The target is an ester cyclase from an Anaerolineales bacterium, and the sequence shown may be one domain of it: MDNDTIKARARSFIAALNAGDKETIEEMLAPDYVQHSEGVPESRDAFMVYVFSLIRAFPDGKFIIDDMIAEGDKVMLRWTYSGTNTGSWMGAPPTGRKVSFSGMDLWRYNEAGRLAEIWFVTDRLVLMQQLGAMRQWGPKMPQAKAA

The binder is a nanobody of 126 residues, numbered sequentially along the chain, and the starting design is: QVQLQESGGGLVQAGGSLRLSCAASERTDSIKAVGWFRQGPGKEREFAAAITRTGALTYYADSVKGRFTISRDNDKNTVYLQMNSLKPDDTAVYYCAAALKLDGGALRHESYYNYWGQGTQVTVSS

A model of the two together, with the target as the first chain:
Amino acid sequence: MDNDTIKARARSFIAALNAGDKETIEEMLAPDYVQHSEGVPESRDAFMVYVFSLIRAFPDGKFIIDDMIAEGDKVMLRWTYSGTNTGSWMGAPPTGRKVSFSGMDLWRYNEAGRLAEIWFVTDRLVLMQQLGAMRQWGPKMPQAKAA
Amino acid sequence: QVQLQESGGGLVQAGGSLRLSCAASERTDSIKAVGWFRQGPGKEREFAAAITRTGALTYYADSVKGRFTISRDNDKNTVYLQMNSLKPDDTAVYYCAAALKLDGGALRHESYYNYWGQGTQVTVSS
Repeated sequence: MDNDTIKARARSFIAALNAGDKETIEEMLAPDYVQHSEGVPESRDAFMVYVFSLIRAFPDGKFIIDDMIAEGDKVMLRWTYSGTNTGSWMGAPPTGRKVSFSGMDLWRYNEAGRLAEIWFVTDRLVLMQQLGAMRQWGPKMPQAKAA
Repeated sequence: QVQLQESGGGLVQAGGSLRLSCAASERTDSIKAVGWFRQGPGKEREFAAAITRTGALTYYADSVKGRFTISRDNDKNTVYLQMNSLKPDDTAVYYCAAALKLDGGALRHESYYNYWGQGTQVTVSS
């Protein structure tokens, strides 16, 4: 698959995610799809559950491709996700907060041109801080008492 | 049972264009892809192009890539094959076929398809 084709497929996949188009997402994923990120379940089903939990939590949410590089059977994406937490997420009530966080993905396409394997990192710390679920990173500074 | 009906074949001069249509008898969620195959004089039937149900994935034989475009109109249950820059070697009976499973590279193999149309003749004159 040439670079223009792999990039076009990656854009179409992001568009399908943004549209919540489950049929198109499932069509573009290989049956043996696997994903790699620390603390994230590897399965295709886990991907589908997560994506649709994100859509439910952020109905106005949108991935934007900031950068994309293709070589061989792989494409590297740098992206930003923005949305407003107006829906329930993982059983938690909505916060009403706006989020904007980024990540990077490396995607491998198989010979059938379907997305078969991804490696990714998401700035989950920034996301949790924006949602108010996590305090600022770093040591807490001692308060000084006036002398 | 799905019935497939090809149309749009005919006689065209080299360099010309034709648009083939493949209409399904009814809308069905069981069809996952539609492919086009062709059989030229004295040749075995060969893959030309395929498109998945959503249209998100398209596939082309090397011999037609860049000249043929497969597309679909979901409202009409119809798949189209736009054939541009036609050559005498494109002369063939063109068949559409429907697959009930989506298994990547297998869409290039005729044995993967469950339903077939009757074919439409395309003749490209020099």

Every structure and every outcome described here comes from computation, not from an experiment. Whether any of these designs binds in reality is unknown.

The modelled site combines helical residues of the target (R9, E23, T24, E27 and M28) with strand residues N110, G113 and R114 and loop residues P31 and A112. It is a mixed surface: E23 and E27 are acidic, R9 and R114 are basic, and M28 and A112 offer nonpolar contact.

The starting nanobody meets it mainly through CDR2. Binder T52 and T54 both hydrogen-bond to target E27, and binder R53 forms a salt bridge with target E23. Binder A56 sits against M28, while L57 lies among R9, M28 and R114. Binder Y59 hydrogen-bonds to the backbone of A112 and packs against that residue. From CDR3, binder L102 reaches both E27 and R114.

Each trial changes the reference, which is the best design so far. A mutation that comes out ahead is carried forward; otherwise the reference stands.

## Trial 1: Y to D at position 112

Y to D at position 112, in CDR3, comes out ahead of the starting design in the prediction, and the mutation is carried forward. Neither side chain makes a steady contact with the target, so the gain does not come from a direct contact at this position. The one change seen elsewhere is that binder A106, also in CDR3, now packs against target A112. Replacing a bulky aromatic residue with a smaller, charged one may let the loop settle differently, though the contacts do not prove it.

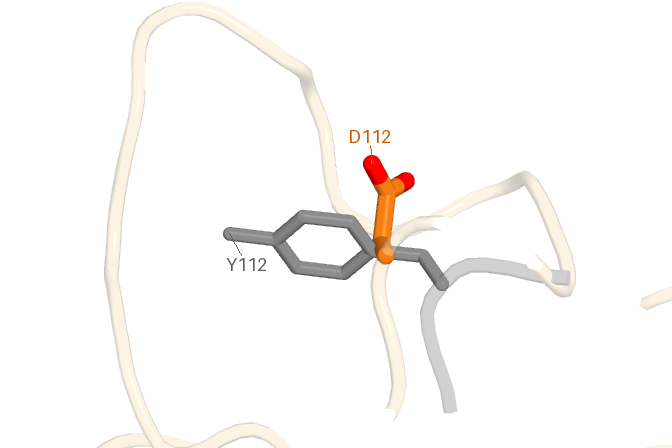
Y to D at position 112, with the old side chain in gray and the new one in orange; target residues are blue in these close-ups, but none is near enough to be drawn here. These views use one predicted model apiece and draw its polar contacts as dashes; some don't hold up in repeat predictions, and the text doesn't count them.

## Trial 2: T to N at position 28

With T to N at position 28, in CDR1, predicted affinity is about the same as the reference's, so the reference stays as it is. Threonine makes no steady contact with the target, and neither does asparagine. Exchanging one small polar residue for another away from the interface plausibly leaves binding alone.

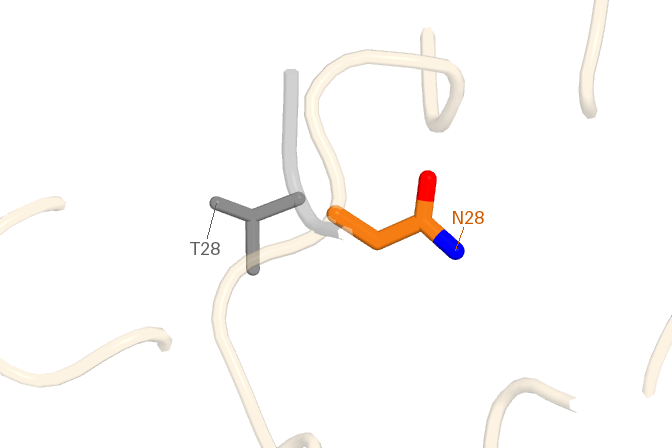
T to N at position 28, with no target residue near enough to be drawn.

## Trial 3: G to D at position 55

Predicted affinity is lower with G to D at position 55, in CDR2, and the mutation is dropped. Both glycine and aspartate make only marginal contact with target E27. Binder R53 gains packing against target E23, but this does not rescue the prediction. A likely reason is charge: the mutation brings a negative side chain close to an acidic target residue.

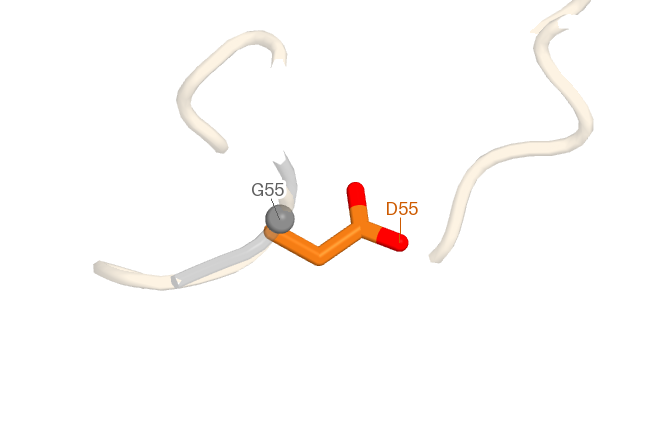
G to D at position 55, with no target residue near enough to be drawn.

## Trial 4: D to G at position 103

D to G at position 103, in CDR3, comes out ahead in the prediction and joins the reference beside D112. The binder's backbone hydrogen bond to target R114 is present before and after, so the aspartate side chain is not needed for it. The gain may reflect a preference for little or no side chain at this point, where the backbone does the work.

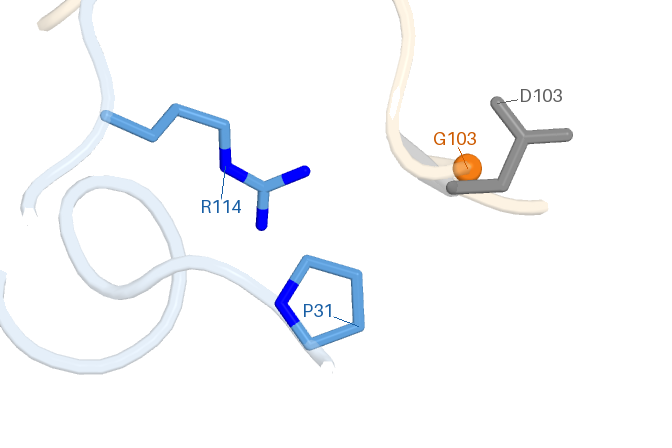
D to G at position 103, with target residues P31 and R114.

## Trial 5: L to P at position 102

L to P at position 102, in CDR3, falls behind the reference in the prediction and is not kept. The leucine packs against target E27 and R114; the proline has no steady contact with the target at all. The loss of that nonpolar contact is the probable cause.

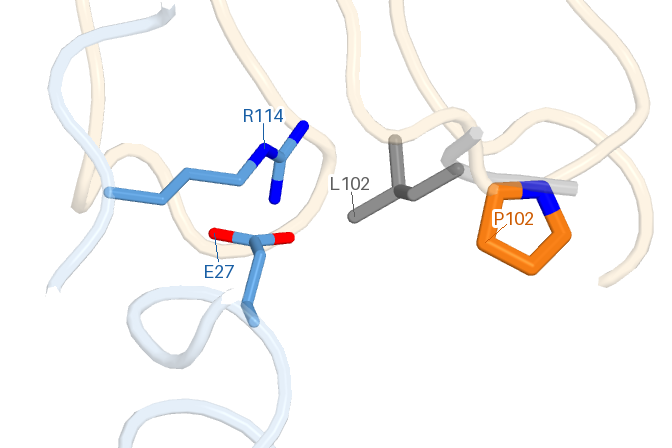
L to P at position 102, with target residues E27 and R114.

## Trial 6: T to H at position 52

The reference keeps its threonine, because T to H at position 52, in CDR2, comes out far behind in the prediction. In the reference, T52 hydrogen-bonds to target E27 and packs against it. With histidine, the model no longer settles on a reliable placement of the binder, so there are no new contacts to compare. Histidine's larger ring may simply not fit where threonine does.

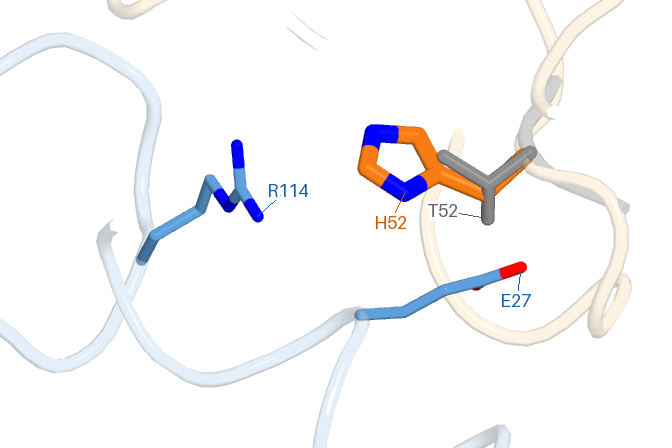
T to H at position 52, laid onto the pose of the earlier design, with target residues E27 and R114.

## Trial 7: L to V at position 57

For L to V at position 57, in CDR2, predicted affinity is lower, and the leucine stays. That leucine packs against target R9 and R114. Valine is also nonpolar but shorter, and it makes only slight contact with R9 and E27. The lost reach is a reasonable explanation.

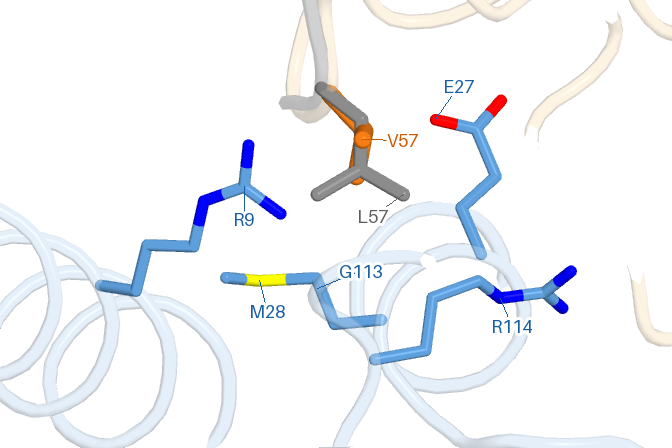
L to V at position 57, with target residues R9, E27, M28, G113 and R114.

## Trial 8: G to R at position 103

Position 103 is revisited, now from the glycine of the reference, and G to R comes out behind in the prediction. The backbone hydrogen bond to target R114 survives once more, but neighboring binder L102 loses its packing against R114. Bulk at position 103 may disturb that neighbor, which agrees with glycine also being preferred to aspartate here.

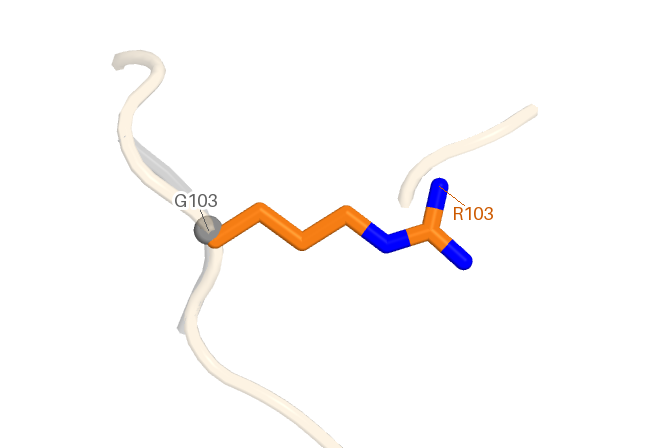
G to R at position 103, with no target residue near enough to be drawn.

## Trial 9: L to Y at position 102

L to Y at position 102 also trails the reference in the prediction and is set aside. Tyrosine packs against the same two target residues as leucine, E27 and R114, and binder T58 even gains a backbone hydrogen bond to target R9. The contacts therefore do not explain the lower ranking.

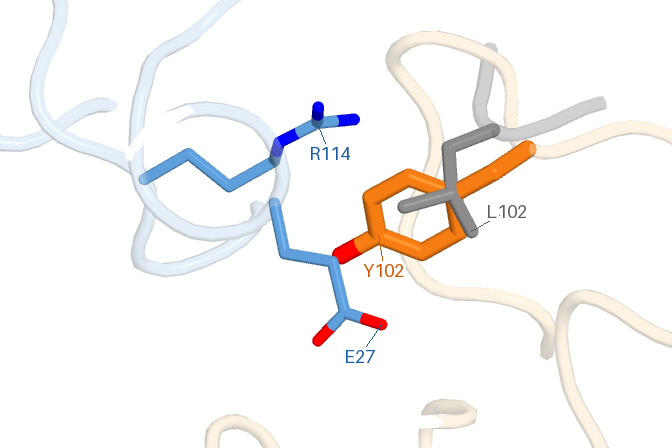
L to Y at position 102, with target residues E27 and R114.

## Trial 10: L to K at position 102

Predicted affinity is much lower with L to K at position 102, and leucine remains. Lysine gives up the packing against target E27 and R114 and forms a salt bridge with target E26 instead. Elsewhere, binder L57 gains packing against M28, and T58 gains a backbone hydrogen bond to R9. These additions do not compensate, which suggests that nonpolar contact matters more here than a new charge pair.

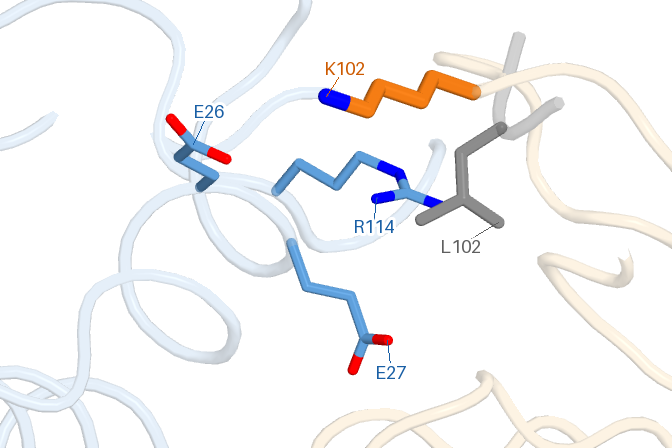
L to K at position 102, with target residues E26, E27 and R114.

## Trial 11: T to P at position 54

T to P at position 54, in CDR2, lands far behind the reference in the prediction and goes no further. The threonine is heavily used: it packs against target E23, T24 and E27, and it hydrogen-bonds to E27 through both backbone and side chain. With proline, the model finds no dependable placement for the binder. Proline lacks threonine's hydroxyl group, so the side-chain hydrogen bond cannot form, and this probably contributes.

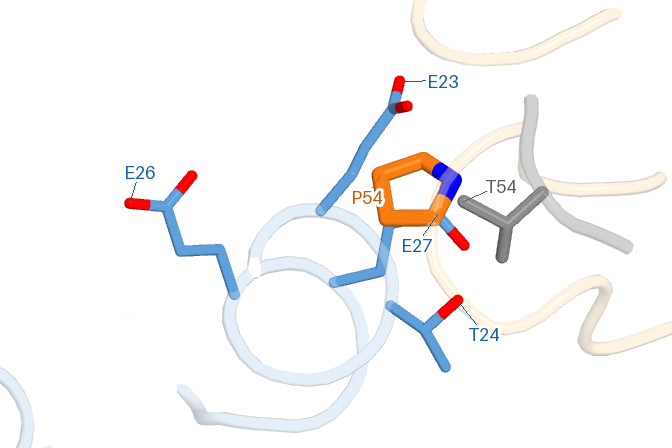
T to P at position 54, laid onto the pose of the earlier design, with target residues E23, T24, E26 and E27.

## Trial 12: L to Y at position 57

More contact does not help in this case: L to Y at position 57 comes out far behind in the prediction, and the leucine is retained. Tyrosine packs against target R9, M28, G113 and R114 and hydrogen-bonds to the backbone of G113. Meanwhile, neighboring binder A56 loses its packing against M28. The larger ring may crowd that neighbor, though this is hardly a full account of so large a drop.

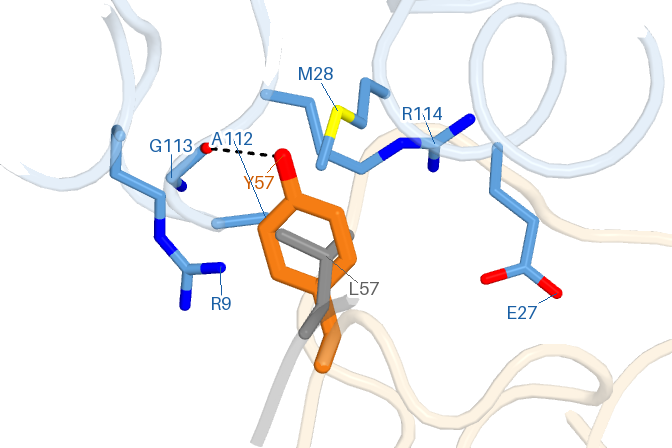
L to Y at position 57, with target residues R9, E27, M28, A112, G113 and R114.

## Trial 13: A to N at position 56

A to N at position 56, in CDR2, yields a lower predicted affinity, and alanine keeps its place. Alanine packs against target M28. Asparagine loses that contact and only grazes R9, S12, T24 and E27. A polar side chain is probably a poorer partner for the nonpolar methionine.

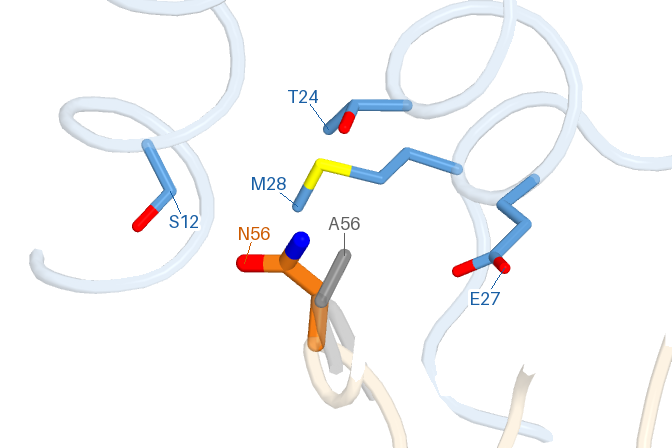
A to N at position 56, with target residues S12, T24, E27 and M28.

## Trial 14: K to G at position 32

Without the lysine, the design does less well: K to G at position 32, in CDR1, comes out behind in the prediction and is discarded. Both residues touch target E27 only lightly, so the contacts show little difference. Losing a positive charge near an acidic residue may account for the result.

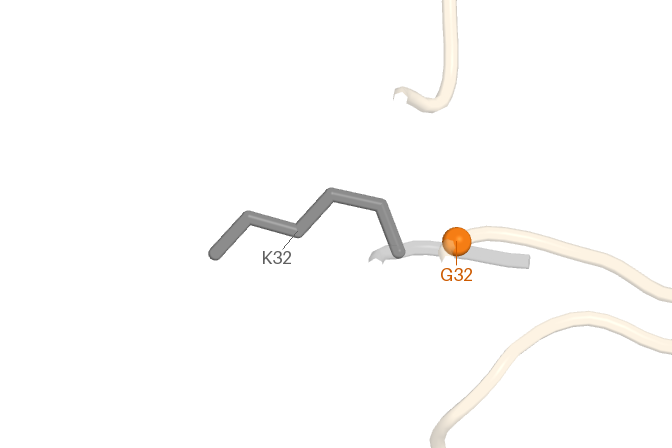
K to G at position 32, with no target residue near enough to be drawn.

## Trial 15: T to Y at position 58

T to Y at position 58, in CDR2, ranks behind the reference in the prediction, so threonine stays. The threonine has only a light contact with target R9, whereas the tyrosine variant makes a backbone hydrogen bond to it. The contacts give no reason for the decline; the extra bulk may be unwelcome.

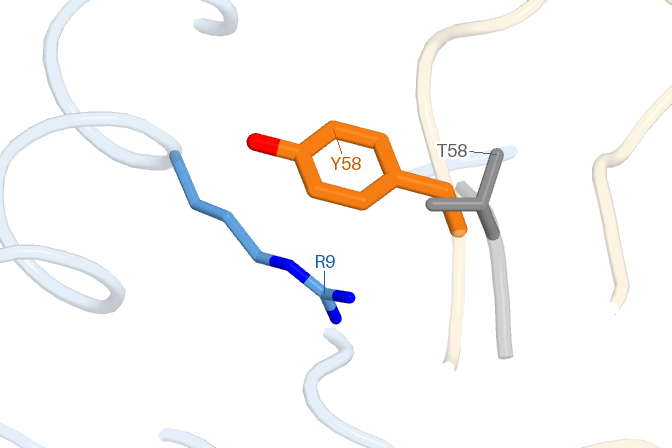
T to Y at position 58, with target residue R9.

## Trial 16: G to A at position 104

G to A at position 104, in CDR3, makes no real difference to predicted affinity, and the reference is unchanged. Both residues lie at the edge of the interface, with slight contact to target P31, N110 and A112. Adding a single methyl group appears to be tolerated.

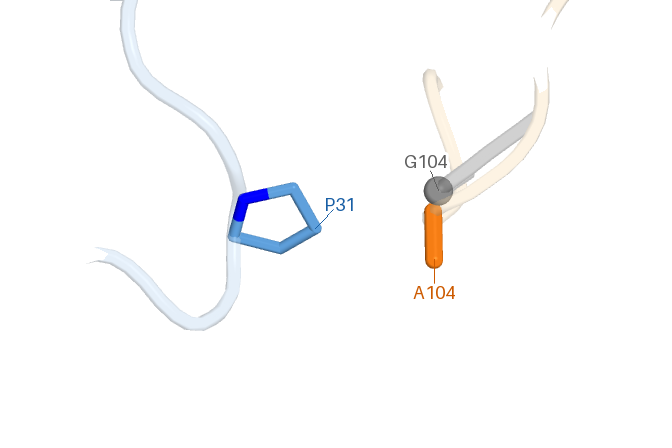
G to A at position 104, with target residue P31.

## Trial 17: R to P at position 53

R to P at position 53, in CDR2, comes out behind in the prediction, and arginine is kept. In the reference, R53 packs against target E23, forms a salt bridge with it, and makes a backbone hydrogen bond to E27. Proline keeps only packing, now against E27, while binder T58 gains a backbone hydrogen bond to R9. Losing the positive charge opposite E23 is the likeliest cause.

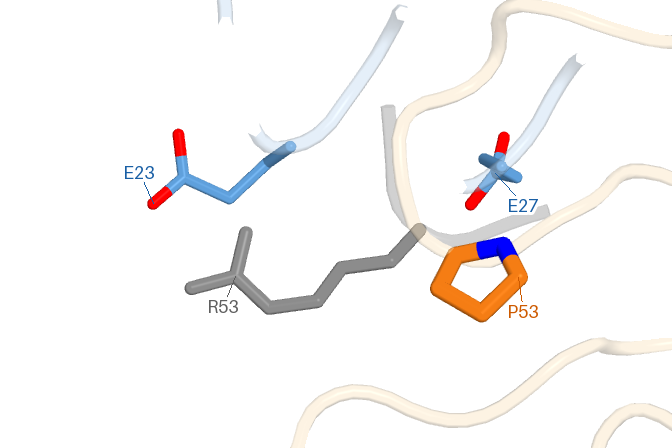
R to P at position 53, with target residues E23 and E27.

## The best design and what the target wants

The best design is the reference after trial 4, which carries D112 and G103. It comes out far ahead of the starting design in the prediction, and its modelled interface is held with moderate confidence. Its sequence is: QVQLQESGGGLVQAGGSLRLSCAASERTDSIKAVGWFRQGPGKEREFAAAITRTGALTYYADSVKGRFTISRDNDKNTVYLQMNSLKPDDTAVYYCAAALKLGGGALRHESDYNYWGQGTQVTVSS

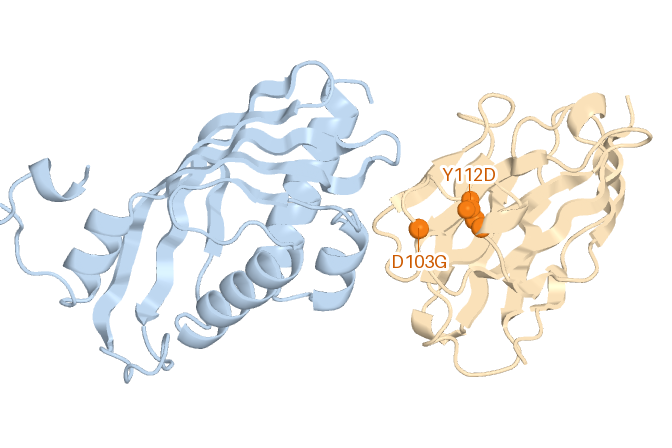
The whole final complex, with the target in pale blue, the binder in pale orange, and the side chains that differ from the start as orange spheres.

The predictions favor a binder that answers the target's acidic helix with CDR2. Target E27 is best met by small hydroxyl-bearing residues, with threonine at binder positions 52 and 54; histidine at 52 and proline at 54 both cost the model its reliable placement. Target E23 calls for a positive charge, supplied by arginine at position 53. Extra negative charge nearby, as with aspartate at 55, is best avoided, and the lysine at 32 is worth keeping.

The nonpolar positions want a particular size. Leucine is favored at 57, where valine is too short and tyrosine, despite more contacts, does much worse. Leucine is also favored at 102 over proline, tyrosine and lysine, although the contacts do not show why tyrosine falls short. Small, nonpolar alanine suits position 56, against target M28. Threonine is preferred to tyrosine at 58. Tyrosine at 59 holds target A112 in the final model, but no trial tests it.

In CDR3, glycine is preferred at 103 to both aspartate and arginine, while the backbone hydrogen bond to target R114 persists with all three. Aspartate is preferred to tyrosine at 112, for reasons the contacts only hint at. Positions 28 and 104 tolerate the small changes tried.

One caution runs through the trials: added contacts do not guarantee a better prediction. A backbone hydrogen bond from position 58 to target R9 appears in several variants that rank behind the reference. The predictions reward keeping the well-fitted contacts with E23, E27, M28 and R114 more than adding new ones around them.